A binder for this site on a NIPSNAP domain-containing protein from Chloroflexota faces a mixed chemical problem. The largely helical surface sets oily and aromatic side chains beside amides and acids, and burying the former pays only if the latter keep water or find new partners. The structures and outcomes described here are a model's predictions, plausible but untested by experiment.

Target sequence: MKYALRNTWVCQRGKSPEAMTGFKAVAENYRNMGVVTRLYVDISGDMDVIVMELEIDSLDGYFKDHRAFYAGMDDATKGLIDGLNENTSSGKRVLYEIIEL

Starting nanobody: QLQLQESGPGLVKPSETLSLTCTVSGGSMNSDFVAWGWIRQPPGKGLEWIGHISHKGVAQYNPSLENRVTISVDTSKNQFSLKLSSVTAADTAVYYCARGFLFFFFPSDQNSNYRGQGTLVTVSS

This is the structural model for those sequences.
């Protein structure tokens, strides 16, 4: 069973290039490890919206690791998150089940 | 609570293969959001990233070491391993295993939220 984790960020105005640089690096980490990962930009709807979508095999791993990451975040990691957050104003995360045809 | 523990010989002869195992306890390795890595610190120097591996066996290595390094994973044993061939005195270091979240960059010294205690490996005749 495969799932799509879709992360959507609204970038602060004028900050899309900085935000995209960060999201490209994160996406490349996932892709280098064999995770199917895609980046999208909205070209017709909302300005300054970036989407990163991952294919994942386990919902249990997602929930446990997400909780563990935020619970165990050290100051250096918090600084990286704050830096990414400086370039965005909001975010949304949605899980989809992938229906195989 | 997740714990990582290095094990392996503390003394390796020049030209031989350094072999270490990291045992993971208190959690599963089966996640798409993490990688399992090796870093080292030579005496008096900074941390050096060696490489990391996903639970599916996909590895990435430090280019300076990639011709001598192999990292392997066995999720059924909750273990991953390091083999570094053709060692010299320059490979003497404290070796750490670590878990890193893929959400962030892996710089040369690895930004991980959890690291083992480390094991000294000395390369000597």
């Amino acid at each position: 069973m495969k799932y799509a984790l879709r992360n959507t960020w609204v970038c602060q105005r004028g900050k899309s290039p900085e935000a995209m640089t960060g999201f490209k690096a994160v996406a490349e980490n996932y892709r280098n490890m064999g995770v199917v990962t895609r980046l999208y930009v909205d070209i017709s709807g909302d300005m300054d919206v970036i989407v990163m979508e991952l294919e994942i095999d386990s919902l249990d791993g997602y929930f446990k690791d997400h909780r563990a990451f935020y619970a165990g975040m050290d100051d250096a990691t918090k600084g990286l998150i704050d830096g990414l957050n400086e370039n965005t104003s909001s975010g949304k995360r949605v899980l989809y089940e992938i229906i195989e045809l | 609570q997740l714990q990582l523990q290095e094990s392996g010989p503390g003394l390796v002869k020049p030209s031989e293969t350094l072999s270490l195992t990291c045992t993971v306890s208190g959690g599963s390795m089966n996640s798409d959001f993490v990688a399992w890595g090796w870093i080292r610190q030579p005496p008096g120097k900074g941390l050096e990233w060696i490489g990391h591996i996903s639970h599916k066996g996909v590895a990435q290595y430090n280019p300076s070491l990639e011709n001598r390094v192999t990292i392997s994973v066995d999720t059924s044993k909750n273990q991953f391993s390091l083999k570094l061939s053709s060692v010299t005195a320059a490979d003497t270091a404290v070796y750490y295993c670590a878990r890193g979240f893929l959400f962030f960059f892996f710089p040369s010294d690895q930004n991980s939220n959890y690291r083992g205690q480390g094991t000294l490996v000395t390369v000597s005749s």

Residues are numbered sequentially along each chain, not by an antibody scheme. Each candidate makes swaps in the binding loops (CDR1, CDR2 and CDR3) of the parent, the best design so far.

What does D32E+F104H do? In CDR1, Asp32 touches target Ile56 and hydrogen-bonds to the backbone of target Asp57, despite their like charges. In CDR3, Phe104 lies against target Phe69, Thr77, Leu80 and Ile81, its backbone bonding to Asn29.

Result: The candidate ranks worse and is dropped. The model cannot place it reliably. Histidine may be too polar for that oily patch, or glutamate too long for its niche.

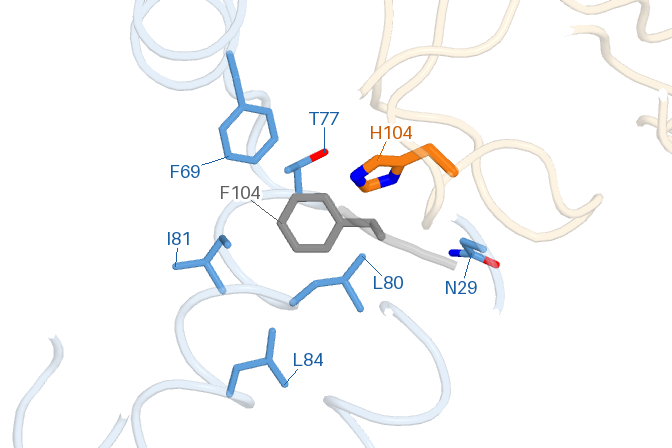
F104H overlaid on the parent's pose near target Phe69, Leu80 and Ile81, with the old side chain gray, the new one orange and target residues blue. Only one of the repeated predictions is pictured each time, with dashes for its possible hydrogen bonds; the text follows the consensus of the predictions, so the two can differ.

How does L102I+F103T fare? In CDR3, Leu102 touches target Tyr30 and Met33 and makes a backbone hydrogen bond to Asn29, while Phe103 meets target Val26 and Leu84.

Result: It outperforms the parent in silico and replaces it. Ile102 keeps leucine's contacts and also rests against target Asn29, to which the Thr103 backbone now bonds. Binder Gln60 reaches target Met33, and binder Gln110 gains a backbone bond to target Thr77. Beta-branched residues may shape the loop favorably, though neither swap can be credited alone.

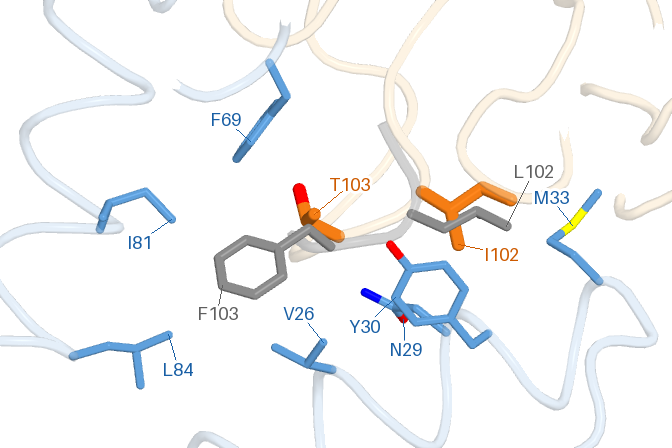
L102I+F103T beside target Val26, Asn29, Tyr30 and Met33.

What follows from D32F, which puts a ring in place of the CDR1 acid contacting target Ile56 and Asp57?

Result: Predicted affinity is far lower, with no dependable pose, and the parent stays. The hydrogen bond and small size of aspartate probably matter more than relief from charge repulsion.

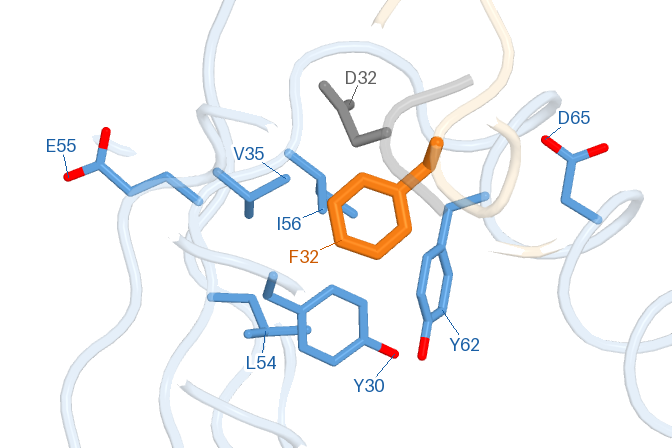
D32F among target Tyr30, Ile56 and Tyr62.

Ser54 in CDR2 only grazes target Met33. What happens with S54I?

Result: This candidate ranks far worse and is discarded. Its placement is uncertain, but a branched, oily side chain may crowd a spot where serine fits.

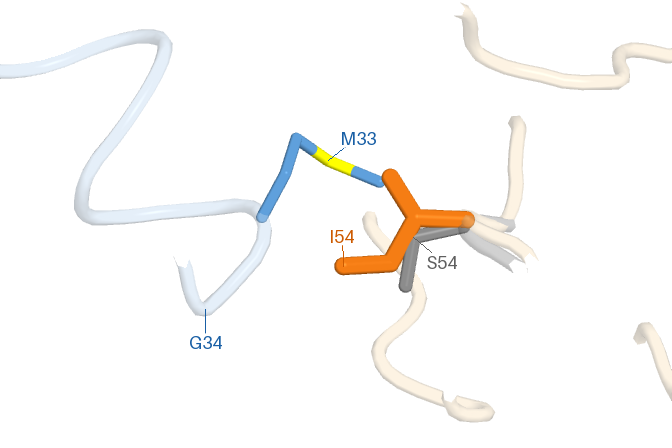
S54I overlaid on the parent's pose by target Met33 and Gly34.

Phe33 in CDR1 nestles among target Leu5, Tyr30, Leu54, Ile56, Gly61 and Tyr62. What does adding a hydroxyl through F33Y do?

Result: By the model, the candidate is much less likely to bind, so Phe33 stays. No trustworthy pose emerges. This mostly hydrophobic pocket plausibly lacks room or a partner for the hydroxyl.

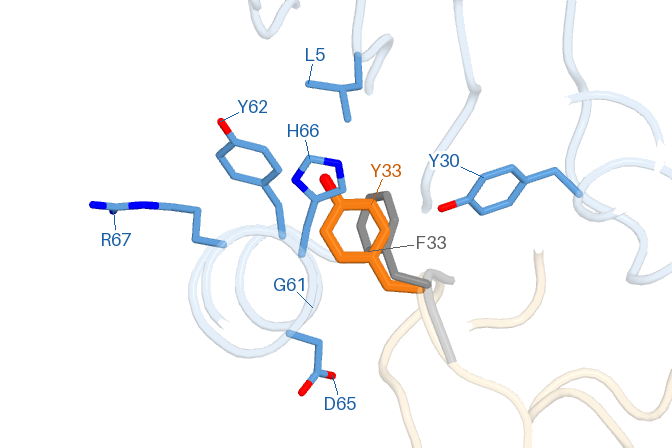
F33Y overlaid on the parent's pose among target Leu5, Tyr30 and Tyr62.

What about D32N+V34F in CDR1, where Asp32 contacts target Ile56 and Asp57, and Val34 brushes target Asp65?

Result: The pair underperforms badly in silico and is set aside. Without a reliable pose, the contacts cannot separate the effect of lost charge from that of added bulk.

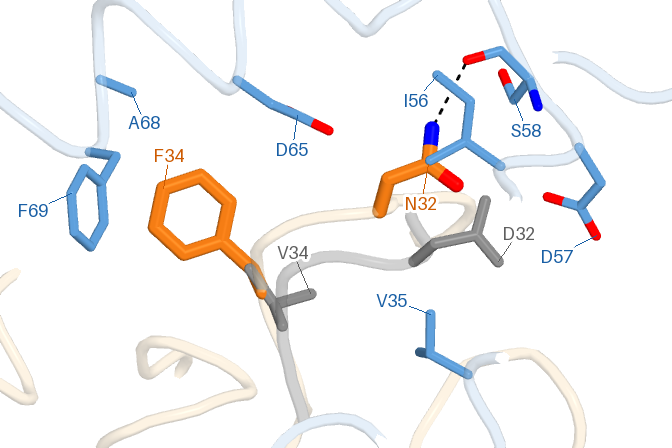
D32N+V34F near target Ile56, Asp57, Asp65 and Phe69.

In CDR1, Asn30 skims target Ser58 and Gly61, and Asp32 bonds to the backbone of target Asp57. How does N30R+D32L compare?

Result: A far weaker binder is expected, and the parent stands. The model settles on no clear arrangement. Leucine's side chain cannot hydrogen-bond, a possible cause, although the arginine could contribute.

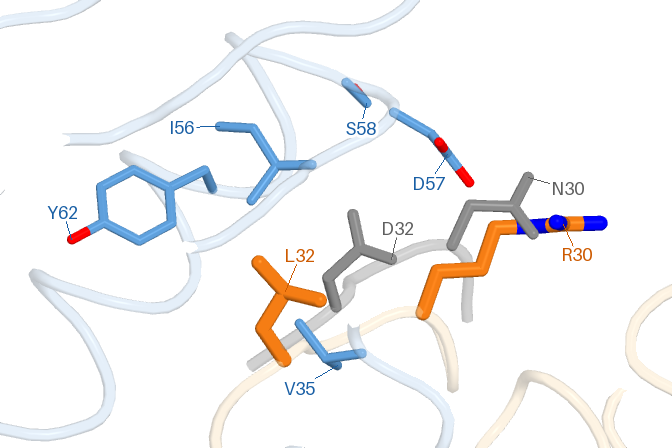
N30R+D32L near target Ile56, Asp57 and Ser58.

What comes of N111D, which adds a charge where CDR3's Asn111 lightly touches target Thr77?

Result: The ranking is about the same, and the parent is kept. Asp111 has no consistent partner, and binder Gln110 loses its backbone bond to target Thr77, suggesting that this edge contributes little.

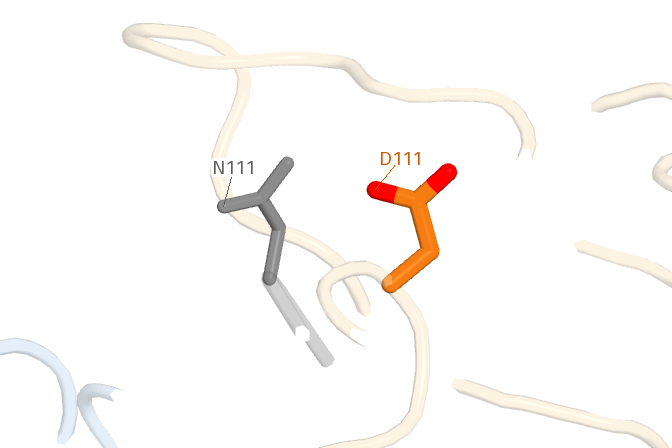
N111D with the parent laid onto the new pose and no target residue near enough to draw.

Ile102 in CDR3 sits against target Asn29, Tyr30 and Met33, its backbone bonded to Asn29. What is the effect of I102Y?

Result: Predicted affinity falls steeply, so isoleucine remains. The pose is unresolved, but a space that accepts leucine and isoleucine may be too tight for tyrosine.

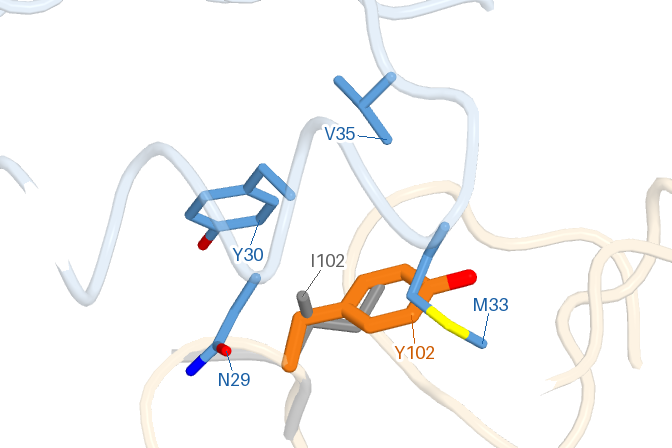
I102Y beside target Asn29, Tyr30 and Met33.

Val58 in CDR2 rests on target Met33. Where does V58Y rank?

Result: It ranks better and becomes the parent. Tyr58 covers target Gly34 as well as Met33, and binder Ser54 gains a hydrogen bond to the backbone of that methionine. A flat ring probably covers this stretch more fully than valine can.

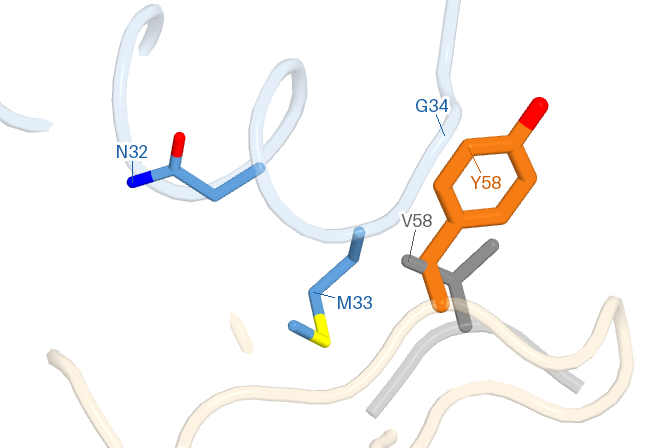
V58Y beside target Asn32, Met33 and Gly34.

How does S31L+A59W turn out? Ser31 in CDR1 hydrogen-bonds to target Asp65, and Ala59 in CDR2 just reaches target Met33.

Result: The candidate ranks far below the parent and goes no further. Its geometry is uncertain, and the loss of serine's hydroxyl, the bulk of tryptophan or both could be responsible.

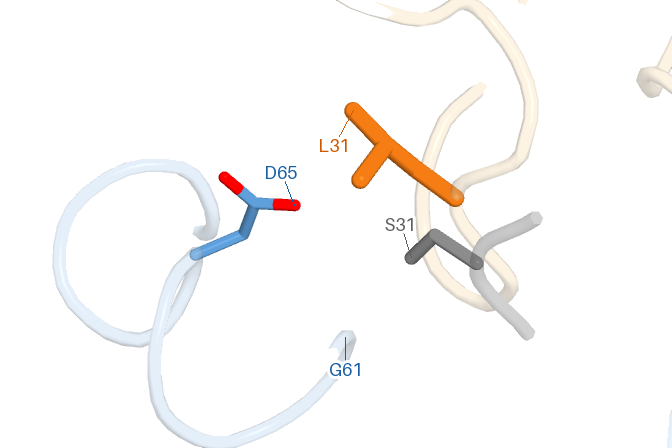
S31L near target Gly61 and Asp65.

What does D32N+I102Y give, altering both the CDR1 contact with target Ile56 and Asp57 and the CDR3 contact with target Asn29, Tyr30 and Met33?

Result: Binding is much less likely by the model, which finds no convincing pose, and the parent holds. I102Y alone was already very costly, so this says little about Asn32 in the binder.

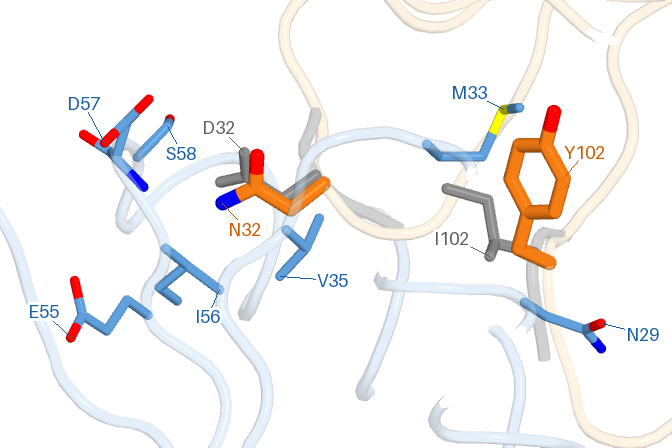
D32N+I102Y overlaid on the parent's pose near target Asn29, Met33, Ile56 and Asp57.

Val34 in CDR1 brushes target Asp65. Thr103 in CDR3 now touches target Val26, hydrogen-bonds to Tyr30 and makes a backbone bond to Asn29. What happens with V34F+T103P?

Result: Predicted affinity is higher, and both swaps carry forward. Phe34 lies against target Asp65 and Phe69, while Pro103 meets target Val26 and Tyr30 and retains the bond to Asn29. Binder Arg99 loses its salt bridge to target Asp65. Added packing or a stiffer loop may outweigh that loss, but neither swap is isolated. Since Phe34 is tolerated here, D32N may explain the poor showing of D32N+V34F, though the background differs.

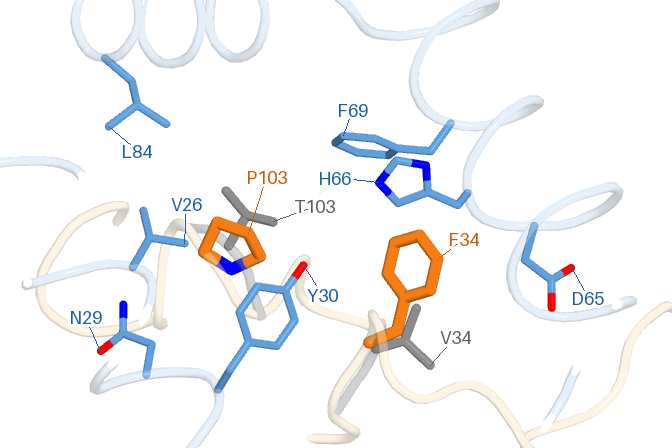
V34F+T103P among target Val26, Tyr30, Asp65 and Phe69.

Phe105 in CDR3 leans on target Asn29. What does F105L change?

Result: The candidate is expected to be a stronger binder and takes over as parent. Leu105 touches the same residue, so the contacts do not explain the gain.

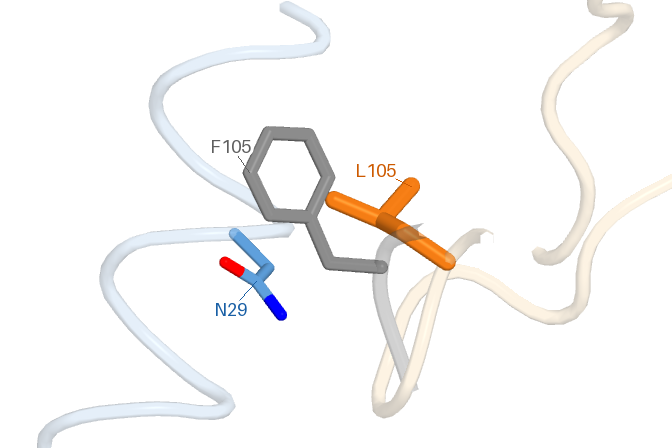
F105L beside target Asn29.

In CDR2, His52 contacts target Met33, and Gln60 contacts target Asn32 and Met33. How does H52R+Q60S perform?

Result: It underperforms in silico and is not kept. Arg52 still meets target Met33, but Ser60 hardly reaches it and leaves Asn32. Elsewhere, binder Phe33 trades target Gly61 and His66 for Asp65, binder Phe101 loses target His66, binder Ser31 bonds to target Asp65, and binder Ala35 meets target Met33. The shorter serine or this wider shift may account for the decline.

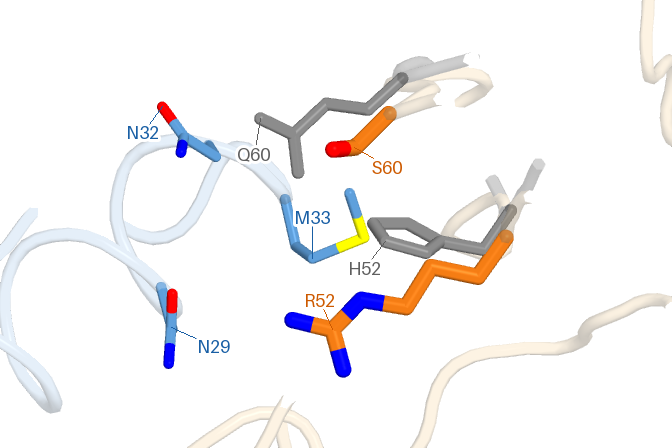
H52R+Q60S near target Asn29, Asn32 and Met33.

What follows from Y58N+I102P? Tyr58 in CDR2 covers target Met33 and Gly34, and Ile102 in CDR3 engages target Asn29, Tyr30 and Met33.

Result: Modelled affinity is far lower, leaving the parent in place. No secure pose is found. Proline might distort the backbone that bonds to target Asn29, and losing the ring might also cost packing.

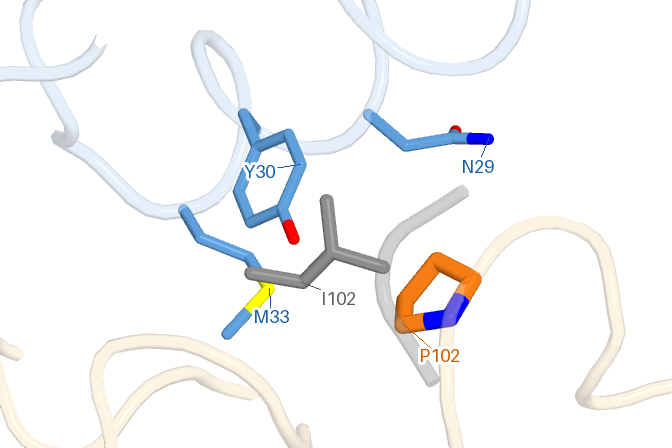
I102P beside target Asn29, Tyr30 and Met33.

How does Y58H compare, with a smaller ring replacing the CDR2 tyrosine over target Met33 and Gly34?

Result: It ranks about level with the parent, which stays. His58 keeps the same partners, suggesting that a smaller ring suffices.

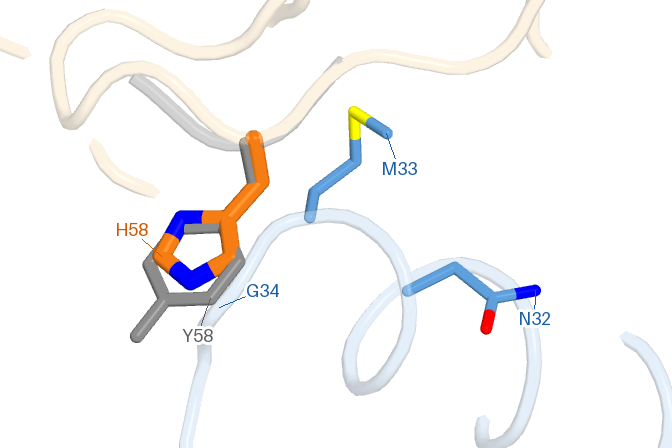
Y58H beside target Asn32, Met33 and Gly34.

What does Y58F do by removing the hydroxyl from that same tyrosine over target Met33 and Gly34?

Result: Predicted affinity is essentially unchanged, and tyrosine is retained. Phe58 covers the same residues, so the ring appears to matter more than its hydroxyl.

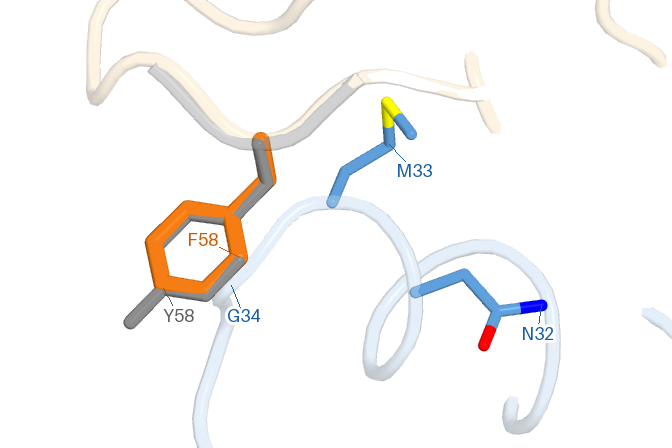
Y58F beside target Asn32, Met33 and Gly34.

The best design overall carries V34F+V58Y+L102I+F103P+F105L. It ranks far better than the starting nanobody, and its interface is modelled with confidence.

Final sequence: QLQLQESGPGLVKPSETLSLTCTVSGGSMNSDFFAWGWIRQPPGKGLEWIGHISHKGYAQYNPSLENRVTISVDTSKNQFSLKLSSVTAADTAVYYCARGFIPFLFPSDQNSNYRGQGTLVTVSS

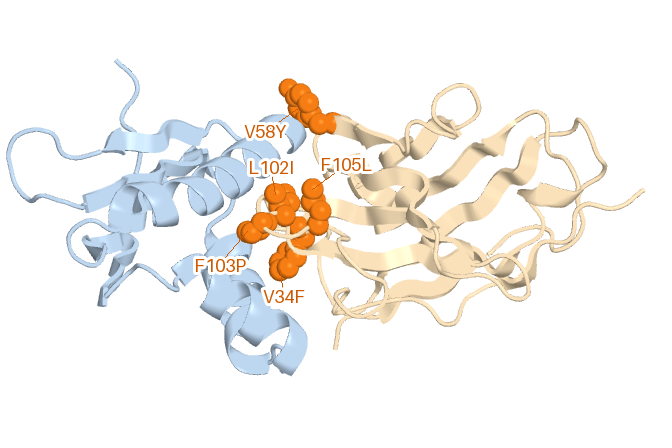
The final complex, with the target pale blue, the binder pale orange and side chains that differ from the start as orange spheres.

The predictions favor a binder that combines closely fitted hydrophobic packing with backbone hydrogen bonds. In CDR1, that means aspartate at 32 against target Ile56 and Asp57, and phenylalanine at 33 in the pocket by target Leu5, Tyr30 and Tyr62. In CDR2, it means an aromatic ring at 58 over target Met33 and Gly34, with the binder's small Ser54, His52 and Gln60 around that methionine. Binder Lys56, never varied, forms a salt bridge with target Asp57.

In CDR3, the model prefers aliphatic side chains at 102 and 105 near target Asn29, and proline at 103 together with phenylalanine at CDR1 position 34. Binder Phe101 and Phe104 cover the hydrophobic surface formed by target Phe69, Tyr70, Leu80 and Ile81. The clearest things to avoid are tyrosine at binder positions 33 or 102, isoleucine at 54, and replacing Asp32: every candidate lacking that aspartate ranks lower, although only D32F tests its loss alone.